Scientist: The target is a DUF302 domain-containing protein from Acidithiobacillus.

Target sequence: MRRYLYTIGLAALWISPMASANPQSLTRIPSHYSVSITVNRLKQAIVSKGATIFADINFAHGAKLVGMPLRPTQLLIFGNPRLGTQLLESRQTAGLYLPPMKILVWRDAHGQVWVGYRNLQKMVQESGIVGHVRLIRKMQHLLAVFSQQAVGQP

Starting binder sequence: SDREKLIEYFREHGSKRLGEIARKAYAGEINKKELEILAMFFAEIAAKYPGASRALRKINALVDYGEKIDAEELNRILEELYRVLEAA

Predicted structure:
């Protein structure tokens, strides 16, 4: 019925393109709070762990300035040079991928607020960095910790 | 009244401050910080009573969209929450 996505083609090993074609490397966690509250809670979690907020980009505000509609959408760019410098010493062009870390917070069309971030191991593979497995695992864990704290348990 | 019952619910299951914030909300007198406090308490209620999820999404929209708090819409949201709690 509305499942025509499951009927695509010869890629039968890809017969569940949804399972292997879920938004690749995107983790999404529902938030009980508004976008602004979720972002503030994220900032608090990040700073409490000694990391720095490099940028807070409010895309919806930008859209409003040019007269275009956009539901609340906000990107935090953050990191800890103690962790990130190790990756950049290995490959400076990694700076287009990781570090810094990025978390997006947005309200979808149904009113649900989400916190999303990418799989860092995939990002590092794209960057050409080899090694640093423990560091990347730690950074991935920190993304989960910050996100879980931000979405709150009431 | 339904309003007084909801205010008392907030006082008993939240805090004296939450009860006063609810009273101010009905009076059209709350500020943005107080609206955020209400929204966070709505999230606690929705964790216990899934029927409150729609009211939660509405108050979260007030937090994120409004330059100025629409008191009449907030009152409707509070009444919706009350009906969920009454039915629970």
């Amino acid at each position: 019925m509305r499942r025509y996505l499951y009927t695509i083609g010869l890629a039968a090993l890809w017969i569940s393109p949804m399972a292997s074609a879920n938004p690749q490397s995107l983790t999404r966690i529902p938030s009980h709070y508004s976008v602004s509250i979720t972002v503030n809670r994220l900032k608090q979690a990040i700073v409490s762990k000694g990391a720095t907020i490099f940028a807070d980009i409010n895309f919806a505000h930008g859209a409003k300035l040019v007269g275009m509609p956009l539901r609340p959408t906000q990107l935090l760019i953050f990191g800890n040079p103690r962790l990130g410098t190790q990756l950049l010493e290995s490959r400076q062009t990694a700076g287009l991928y990781l570090p810094p870390m990025k978390i997006l917070v947005w309200r979808d069309a149904h009113g649900q607020v989400w916190v999303g971030y990418r799989n860092l191991q995939k990002m590092v593979q794209e960057s050409g960095i080899v090694g640093h497995v423990r560091l990347i695992r730690k950074m991935q864990h920190l993304l989960a910790v910050f996100s879980q704290q931000a979405v709150g348990q009431p | 009244s339904d309003r007084e019952k909801l205010i008392e619910y907030f006082r008993e299951h939240g805090s004296k401050r939450l009860g006063e914030i609810a009273r101010k909300a009905y009076a059209g007198e709350i500020n943005k910080k107080e609206l955020e406090i209400l929204a966070m308490f709505f999230a606690e209620i929705a964790a216990k009573y899934p029927g409150a999820s729609r009211a939660l999404r509405k108050i979260n929209a007030l937090v994120d969209y409004g330059e100025k708090i629409d008191a009449e819409e907030l009152n409707r949201i509070l009444e919706e929450l009350y009906r969920v709690l009454e039915a629970a």

Colleague: Every structure and binding outcome here is computed, with nothing measured.

Scientist: In the first trial, which way does R57→N/D64→Q in the binder shift predicted affinity?

Colleague: Downward; affinity likely drops sharply. In the starting design, R57 makes a backbone hydrogen bond with target R107, while D64 hydrogen-bonds to the backbone of target V35 and S36 and to the S36 side chain. The variant has no reliable placement on the target. Glutamine's extra length and missing charge may spoil those bonds, though either substitution could be responsible.

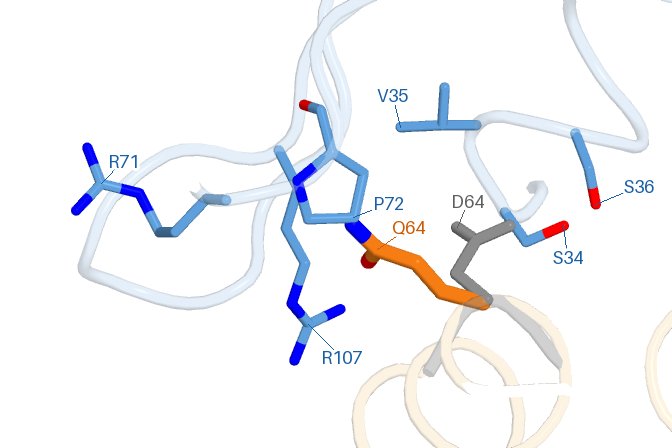
D64→Q overlaid on the earlier pose near target V35 and S36, with the old side chain gray, the new one orange and target residues blue. In every panel, a dashed line is a polar contact in that particular model; only those that persist from model to model count as bonds in the text.

Scientist: Is E44→Q/A61→V expected to enhance or reduce affinity?

Colleague: It is expected to reduce it. Binder E44 rests against target P154, and A61 only grazes target R107. The variant cannot be positioned with confidence, and these modest contacts don't explain why.

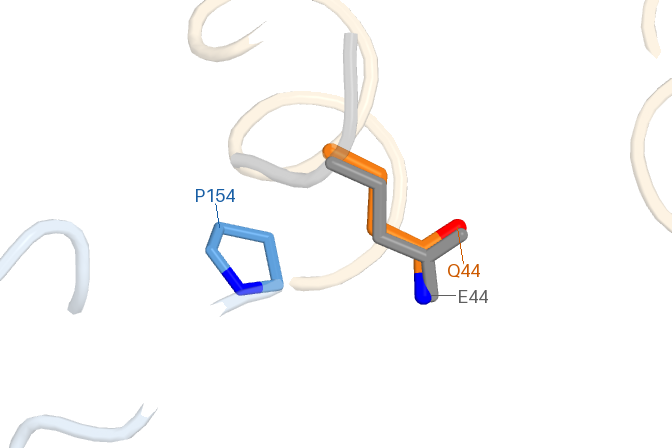
E44→Q beside target P154.

Scientist: Does D64→E/E67→L reduce predicted binding?

Colleague: Yes, greatly, and no dependable binding arrangement emerges. Leucine cannot replace the salt bridge from binder E67 to target K64. Glutamate keeps the charge at binder position 64 but adds a carbon, which may push the carboxylate past its hydrogen-bonding partners.

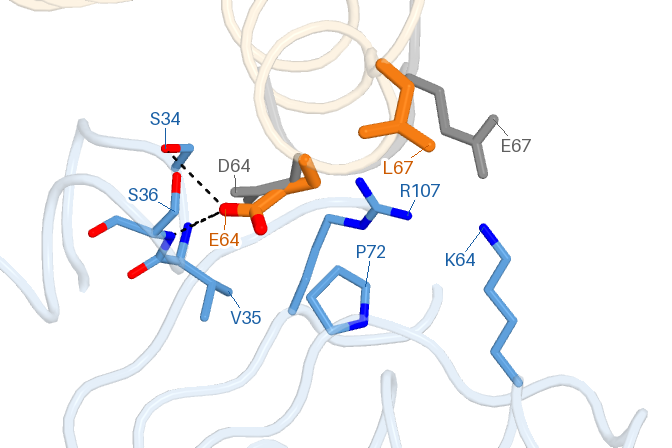
D64→E/E67→L with target V35, S36 and K64.

Scientist: Which direction do you predict for N60→Q/D64→Y?

Colleague: Steeply downward in affinity, with the placement again uncertain. Binder N60 hydrogen-bonds to the backbone of target H32 and S34, one helical turn from D64. Both short polar side chains become larger, so I suspect they no longer fit this stretch of target backbone.

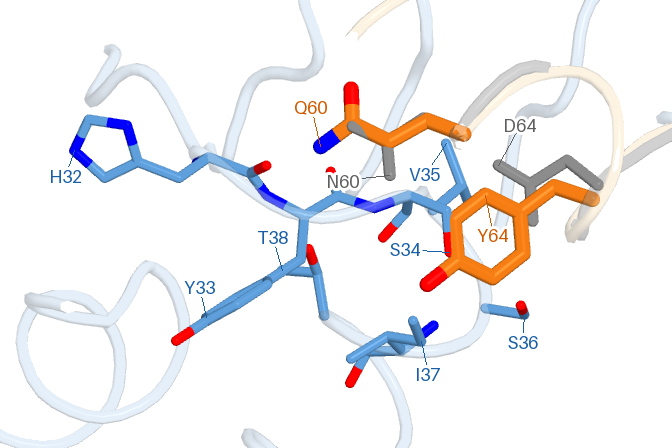
N60→Q/D64→Y overlaid on the earlier pose along target H32 to S36.

Scientist: Should Y65→D/L78→F be affinity-enhancing or affinity-reducing?

Colleague: It is expected to be enhancing, and the pair becomes the running best. Binder Y65 lay against target P72 and R107, whereas aspartate forms a salt bridge with R107. Binder R57 loses its backbone hydrogen bond with that arginine. The new charge pairing is a plausible source of the gain, but position 78, which has no lasting target contact before or after, could contribute through the binder's fold.

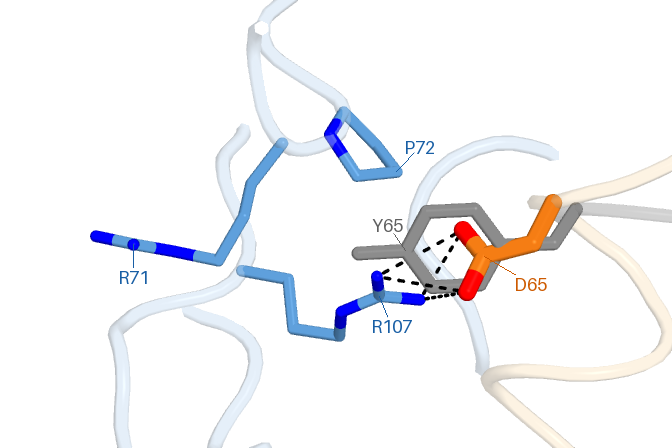
Y65→D near target P72 and R107.

Scientist: On that new running best, does M40→E/E67→T reduce binding?

Colleague: Yes, predicted binding falls. Binder position 40 sits against target Y33 and I37 as either methionine or glutamate. Threonine at 67, however, only brushes target K64, where glutamate made a salt bridge. That lost bridge is the likelier cost, although the substitutions aren't separated.

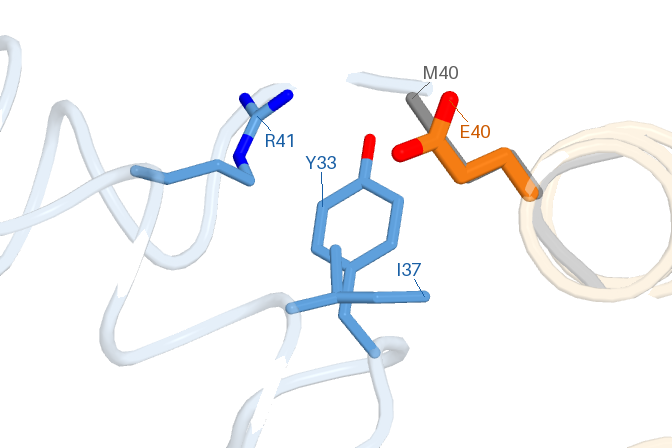
M40→E beside target Y33 and I37.

Scientist: Where does E44→Y/D64→E send affinity?

Colleague: Far downward, by prediction, leaving no trustworthy model of the complex. A bulky ring replaces binder E44, which touched target P154 in the starting design. D64→E has now accompanied a large drop with different partners, suggesting that charge alone is insufficient at 64.

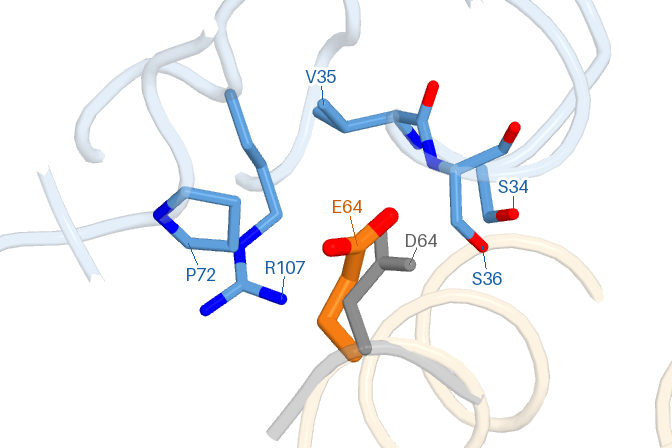
D64→E overlaid on the earlier pose near target V35 and S36.

Scientist: Is L56→V/D65→E expected to enhance or reduce affinity?

Colleague: The expectation is a reduction. Binder position 56 only skims target H32 with either side chain. At 65, the salt bridge to target R107 disappears and glutamate finds no stable contact. Aspartate may hold the charge in place better, though valine's poor fit to helices could also matter.

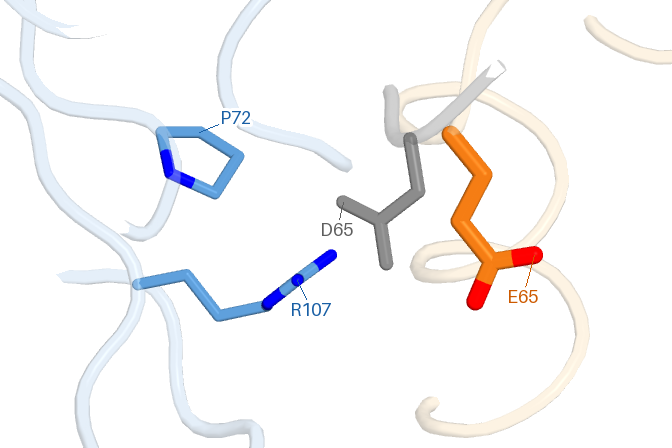
D65→E near target P72 and R107.

Scientist: Does M40→W/A43→M reduce binding?

Colleague: Yes, the predicted loss is large, and the binder's position becomes uncertain. Binder M40 and A43 both lie against target Y33 from the third helix, with M40 also touching target I37. Enlarging both probably overfills that space, even though the new side chains are hydrophobic.

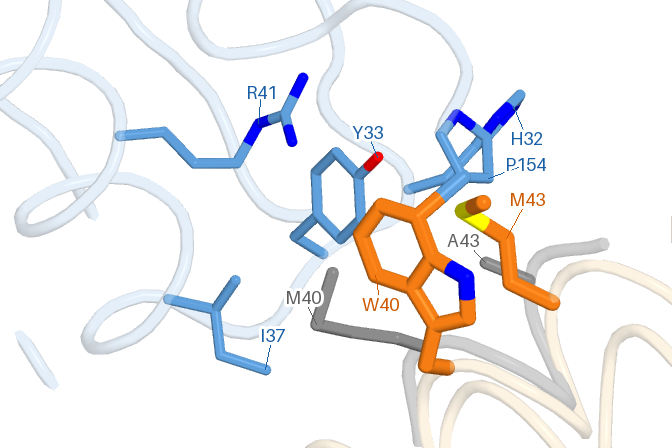
M40→W/A43→M around target Y33 and I37.

Scientist: Predict the direction for E36→M/L56→P.

Colleague: Neither direction; affinity is likely unchanged, so the running best stays. Binder position 36 still leans on target I37, while proline gives up the faint contact with target H32. Elsewhere, binder A46 meets target H32, R57 gains a hydrogen bond to target Q112, and D64 stops resting on target S34. These changes may offset one another.

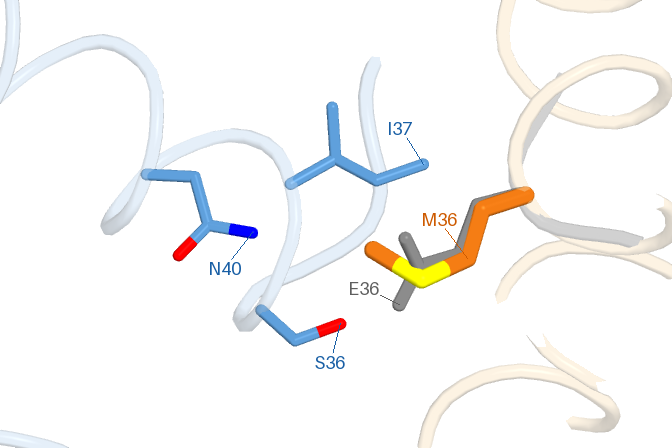
E36→M near target S36 and I37, with the old binder overlaid on the new pose.

Scientist: Would A47→M/L56→A enhance or reduce affinity?

Colleague: It is expected to enhance it, and both substitutions are carried forward. Binder A47 touched target P154, while methionine reaches target H32 and Y33, whose rings suit a flexible, nonpolar chain. Alanine at 56 loses the marginal H32 contact, and binder D64 loses its packing with target S34. I infer that methionine helps, though alanine may share the credit.

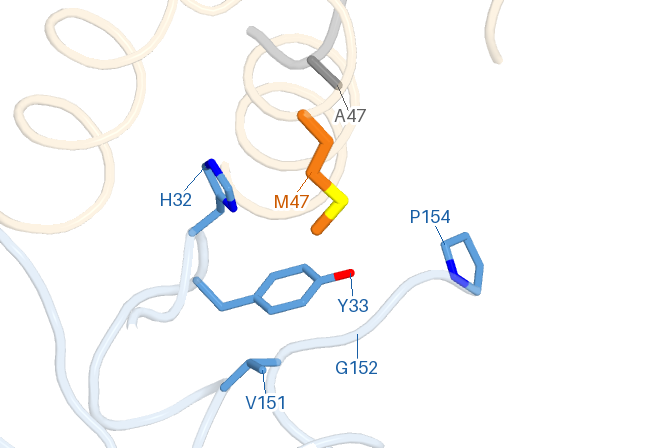
A47→M with target H32, Y33 and P154.

Scientist: Does M47→K/D64→T reduce binding against that running best?

Colleague: Yes, severely in the prediction, with no convincing placement. Lysine puts a charge where binder M47 lay against target H32 and Y33. Threonine removes the carboxylate that bonded to target V35 and S36. Either could hurt, but the result matches the earlier substitutions at 64.

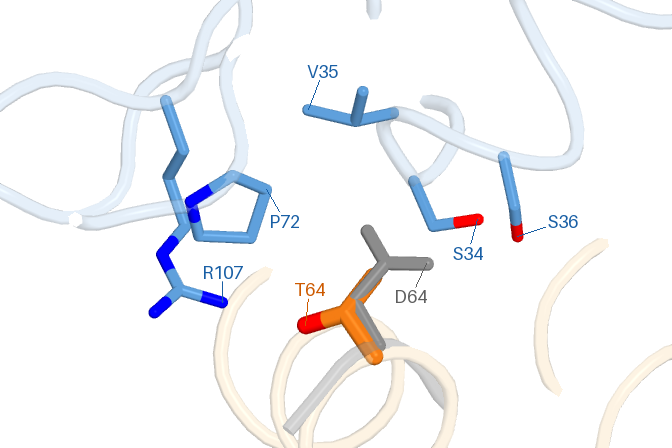
D64→T overlaid on the earlier pose near target V35 and S36.

Scientist: Which way does M47→H/D64→N move affinity?

Colleague: Downward; it likely drops a long way, and the complex is poorly defined. Asparagine is nearly aspartate's size, but it is neutral and swaps an acceptor oxygen for a donor group. That may suit the backbone NH groups of target V35 and S36 poorly. Histidine also replaces methionine's flexible contact with a rigid polar ring, so the blame stays shared.

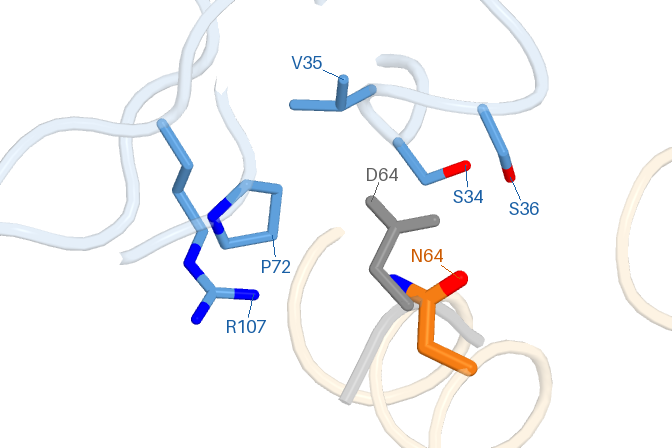
D64→N overlaid on the earlier pose near target V35 and S36.

Scientist: Is E36→K/R57→M expected to be enhancing or reducing?

Colleague: Neither; predicted affinity holds, although the binder shifts on the target. Position 36 keeps touching target I37 despite the charge reversal. Methionine at 57 loses arginine's hydrogen bond to the target H110 backbone but still lies along target G111 and Q112, so that bond seems dispensable here. The running best is unchanged.

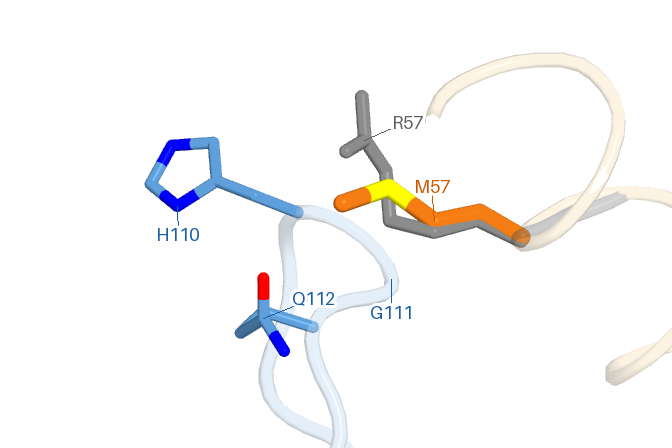
R57→M by target H110, G111 and Q112, with the old binder overlaid on the new pose.

Scientist: Does R57→K/D64→E reduce binding?

Colleague: Yes, it is predicted to fall sharply. Lysine loses the bond to target H110. Glutamate keeps the backbone bond to target V35 and gains a salt bridge to target R107, but no longer bonds to target S36. Binder N60 and V63 also lose their packing against target Y33 and S34, respectively. The longer acid appears to disturb the fit around it.

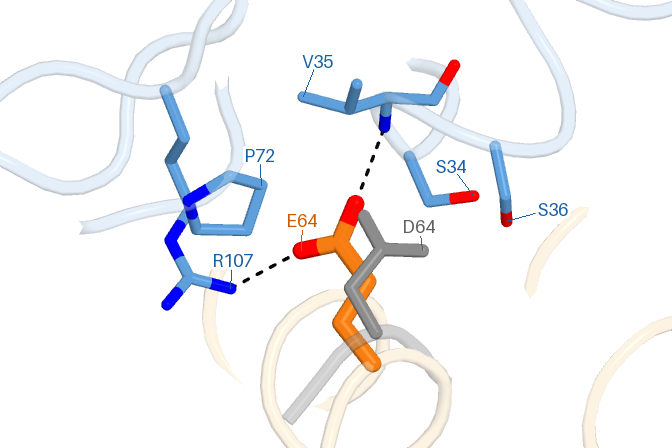
D64→E among target S34, V35, S36 and R107.

Scientist: What direction do you predict for L18→K/M40→E?

Colleague: Upward; affinity likely rises, and this becomes the running best. Binder position 18, in the second helix, has no persistent target contact either way, and position 40 stays against target Y33 and I37. The contacts don't explain the gain. M40→E also appeared in a pair that fared worse, so its partner or the surrounding design probably matters.

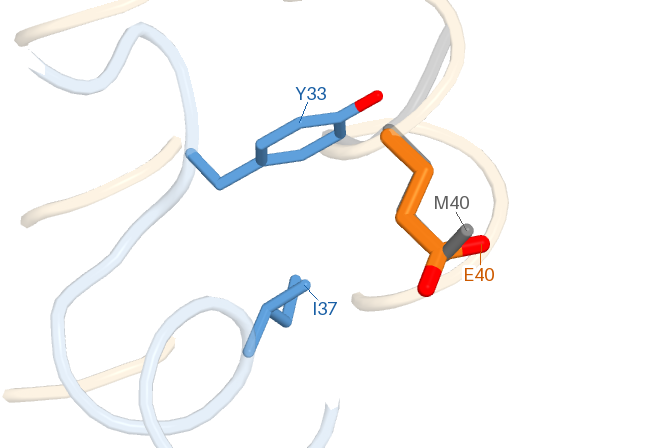
M40→E beside target Y33 and I37.

Scientist: Should R57→T/D65→E enhance or reduce affinity?

Colleague: It is expected to reduce it. Threonine still touches target G111 but loses the bond to target H110. Glutamate this time keeps the salt bridge to target R107 and touches target P72. Binder D64 regains contact with target S34, while A46 and N60 lose their packing against target H32 and Y33, respectively. Both trials with glutamate at 65 fare worse, so having the bridge may matter less than its geometry.

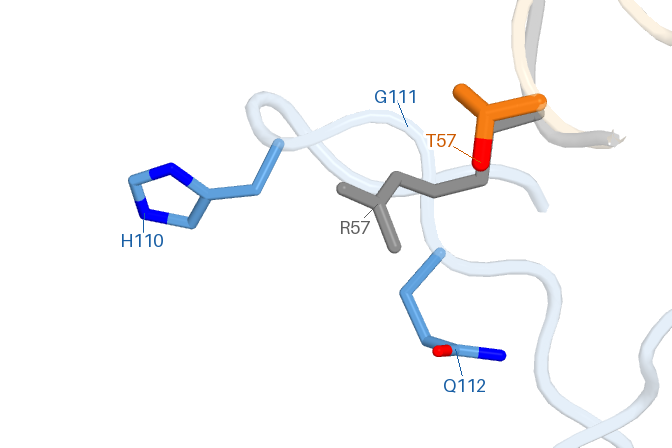
R57→T beside target H110, G111 and Q112.

Scientist: Does K18→V/A22→L reduce binding?

Colleague: No, predicted binding holds, and the running best stays. Neither binder position has a sustained target contact before or after. Lysine at 18 therefore doesn't seem essential, at least alongside leucine at 22.

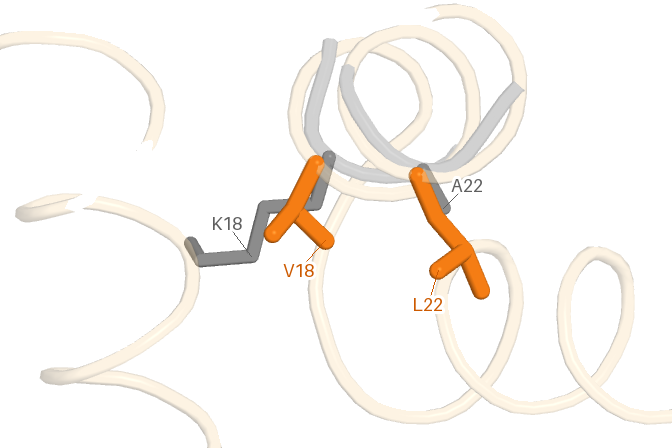
K18→V/A22→L, with no target residue close enough to be drawn.

Scientist: Which design comes out best overall?

Colleague: The one carrying L18→K/M40→E/A47→M/L56→A/Y65→D/L78→F. It is predicted to bind far better than the starting design, and its interface is modelled with confidence.

Final binder sequence: SDREKLIEYFREHGSKRKGEIARKAYAGEINKKELEILAEFFAEIAMKYPGASRAARKINALVDDGEKIDAEELNRIFEELYRVLEAA

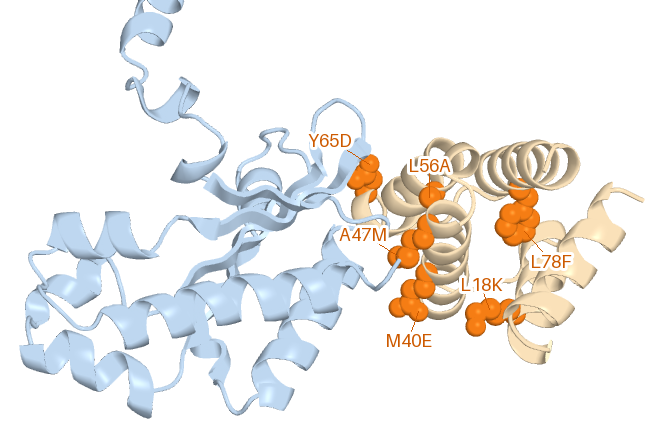
The whole final complex, with the target pale blue, the binder pale orange and side chains that differ from the start as orange spheres.

Scientist: What does this target want from a binder?

Colleague: The predictions favor short polar side chains on the binder's fourth helix, facing the target backbone from H32 to S36. Binder N60 bonds to target H32 and S34, with binder V63 resting on S34. D64 bonds to target V35 and S36, and D65 pairs with target R107. Aspartate at 64 is the clearest preference: every variant replacing it fares far worse, though each carries another substitution.

On the third helix, they favor small residues at 43 and 46 and methionine at 47, gathered around target H32 and Y33. Glutamate or methionine at 40 covers target Y33 and I37. Binder position 57 seems to accept arginine or methionine along target G111, and position 36 tolerates varied chemistry.

They argue against lengthening either aspartate, removing the charge at 64, or enlarging 40 and 43 together. Replacing binder E67 also calls for caution, although its salt bridge is not among the final design's contacts.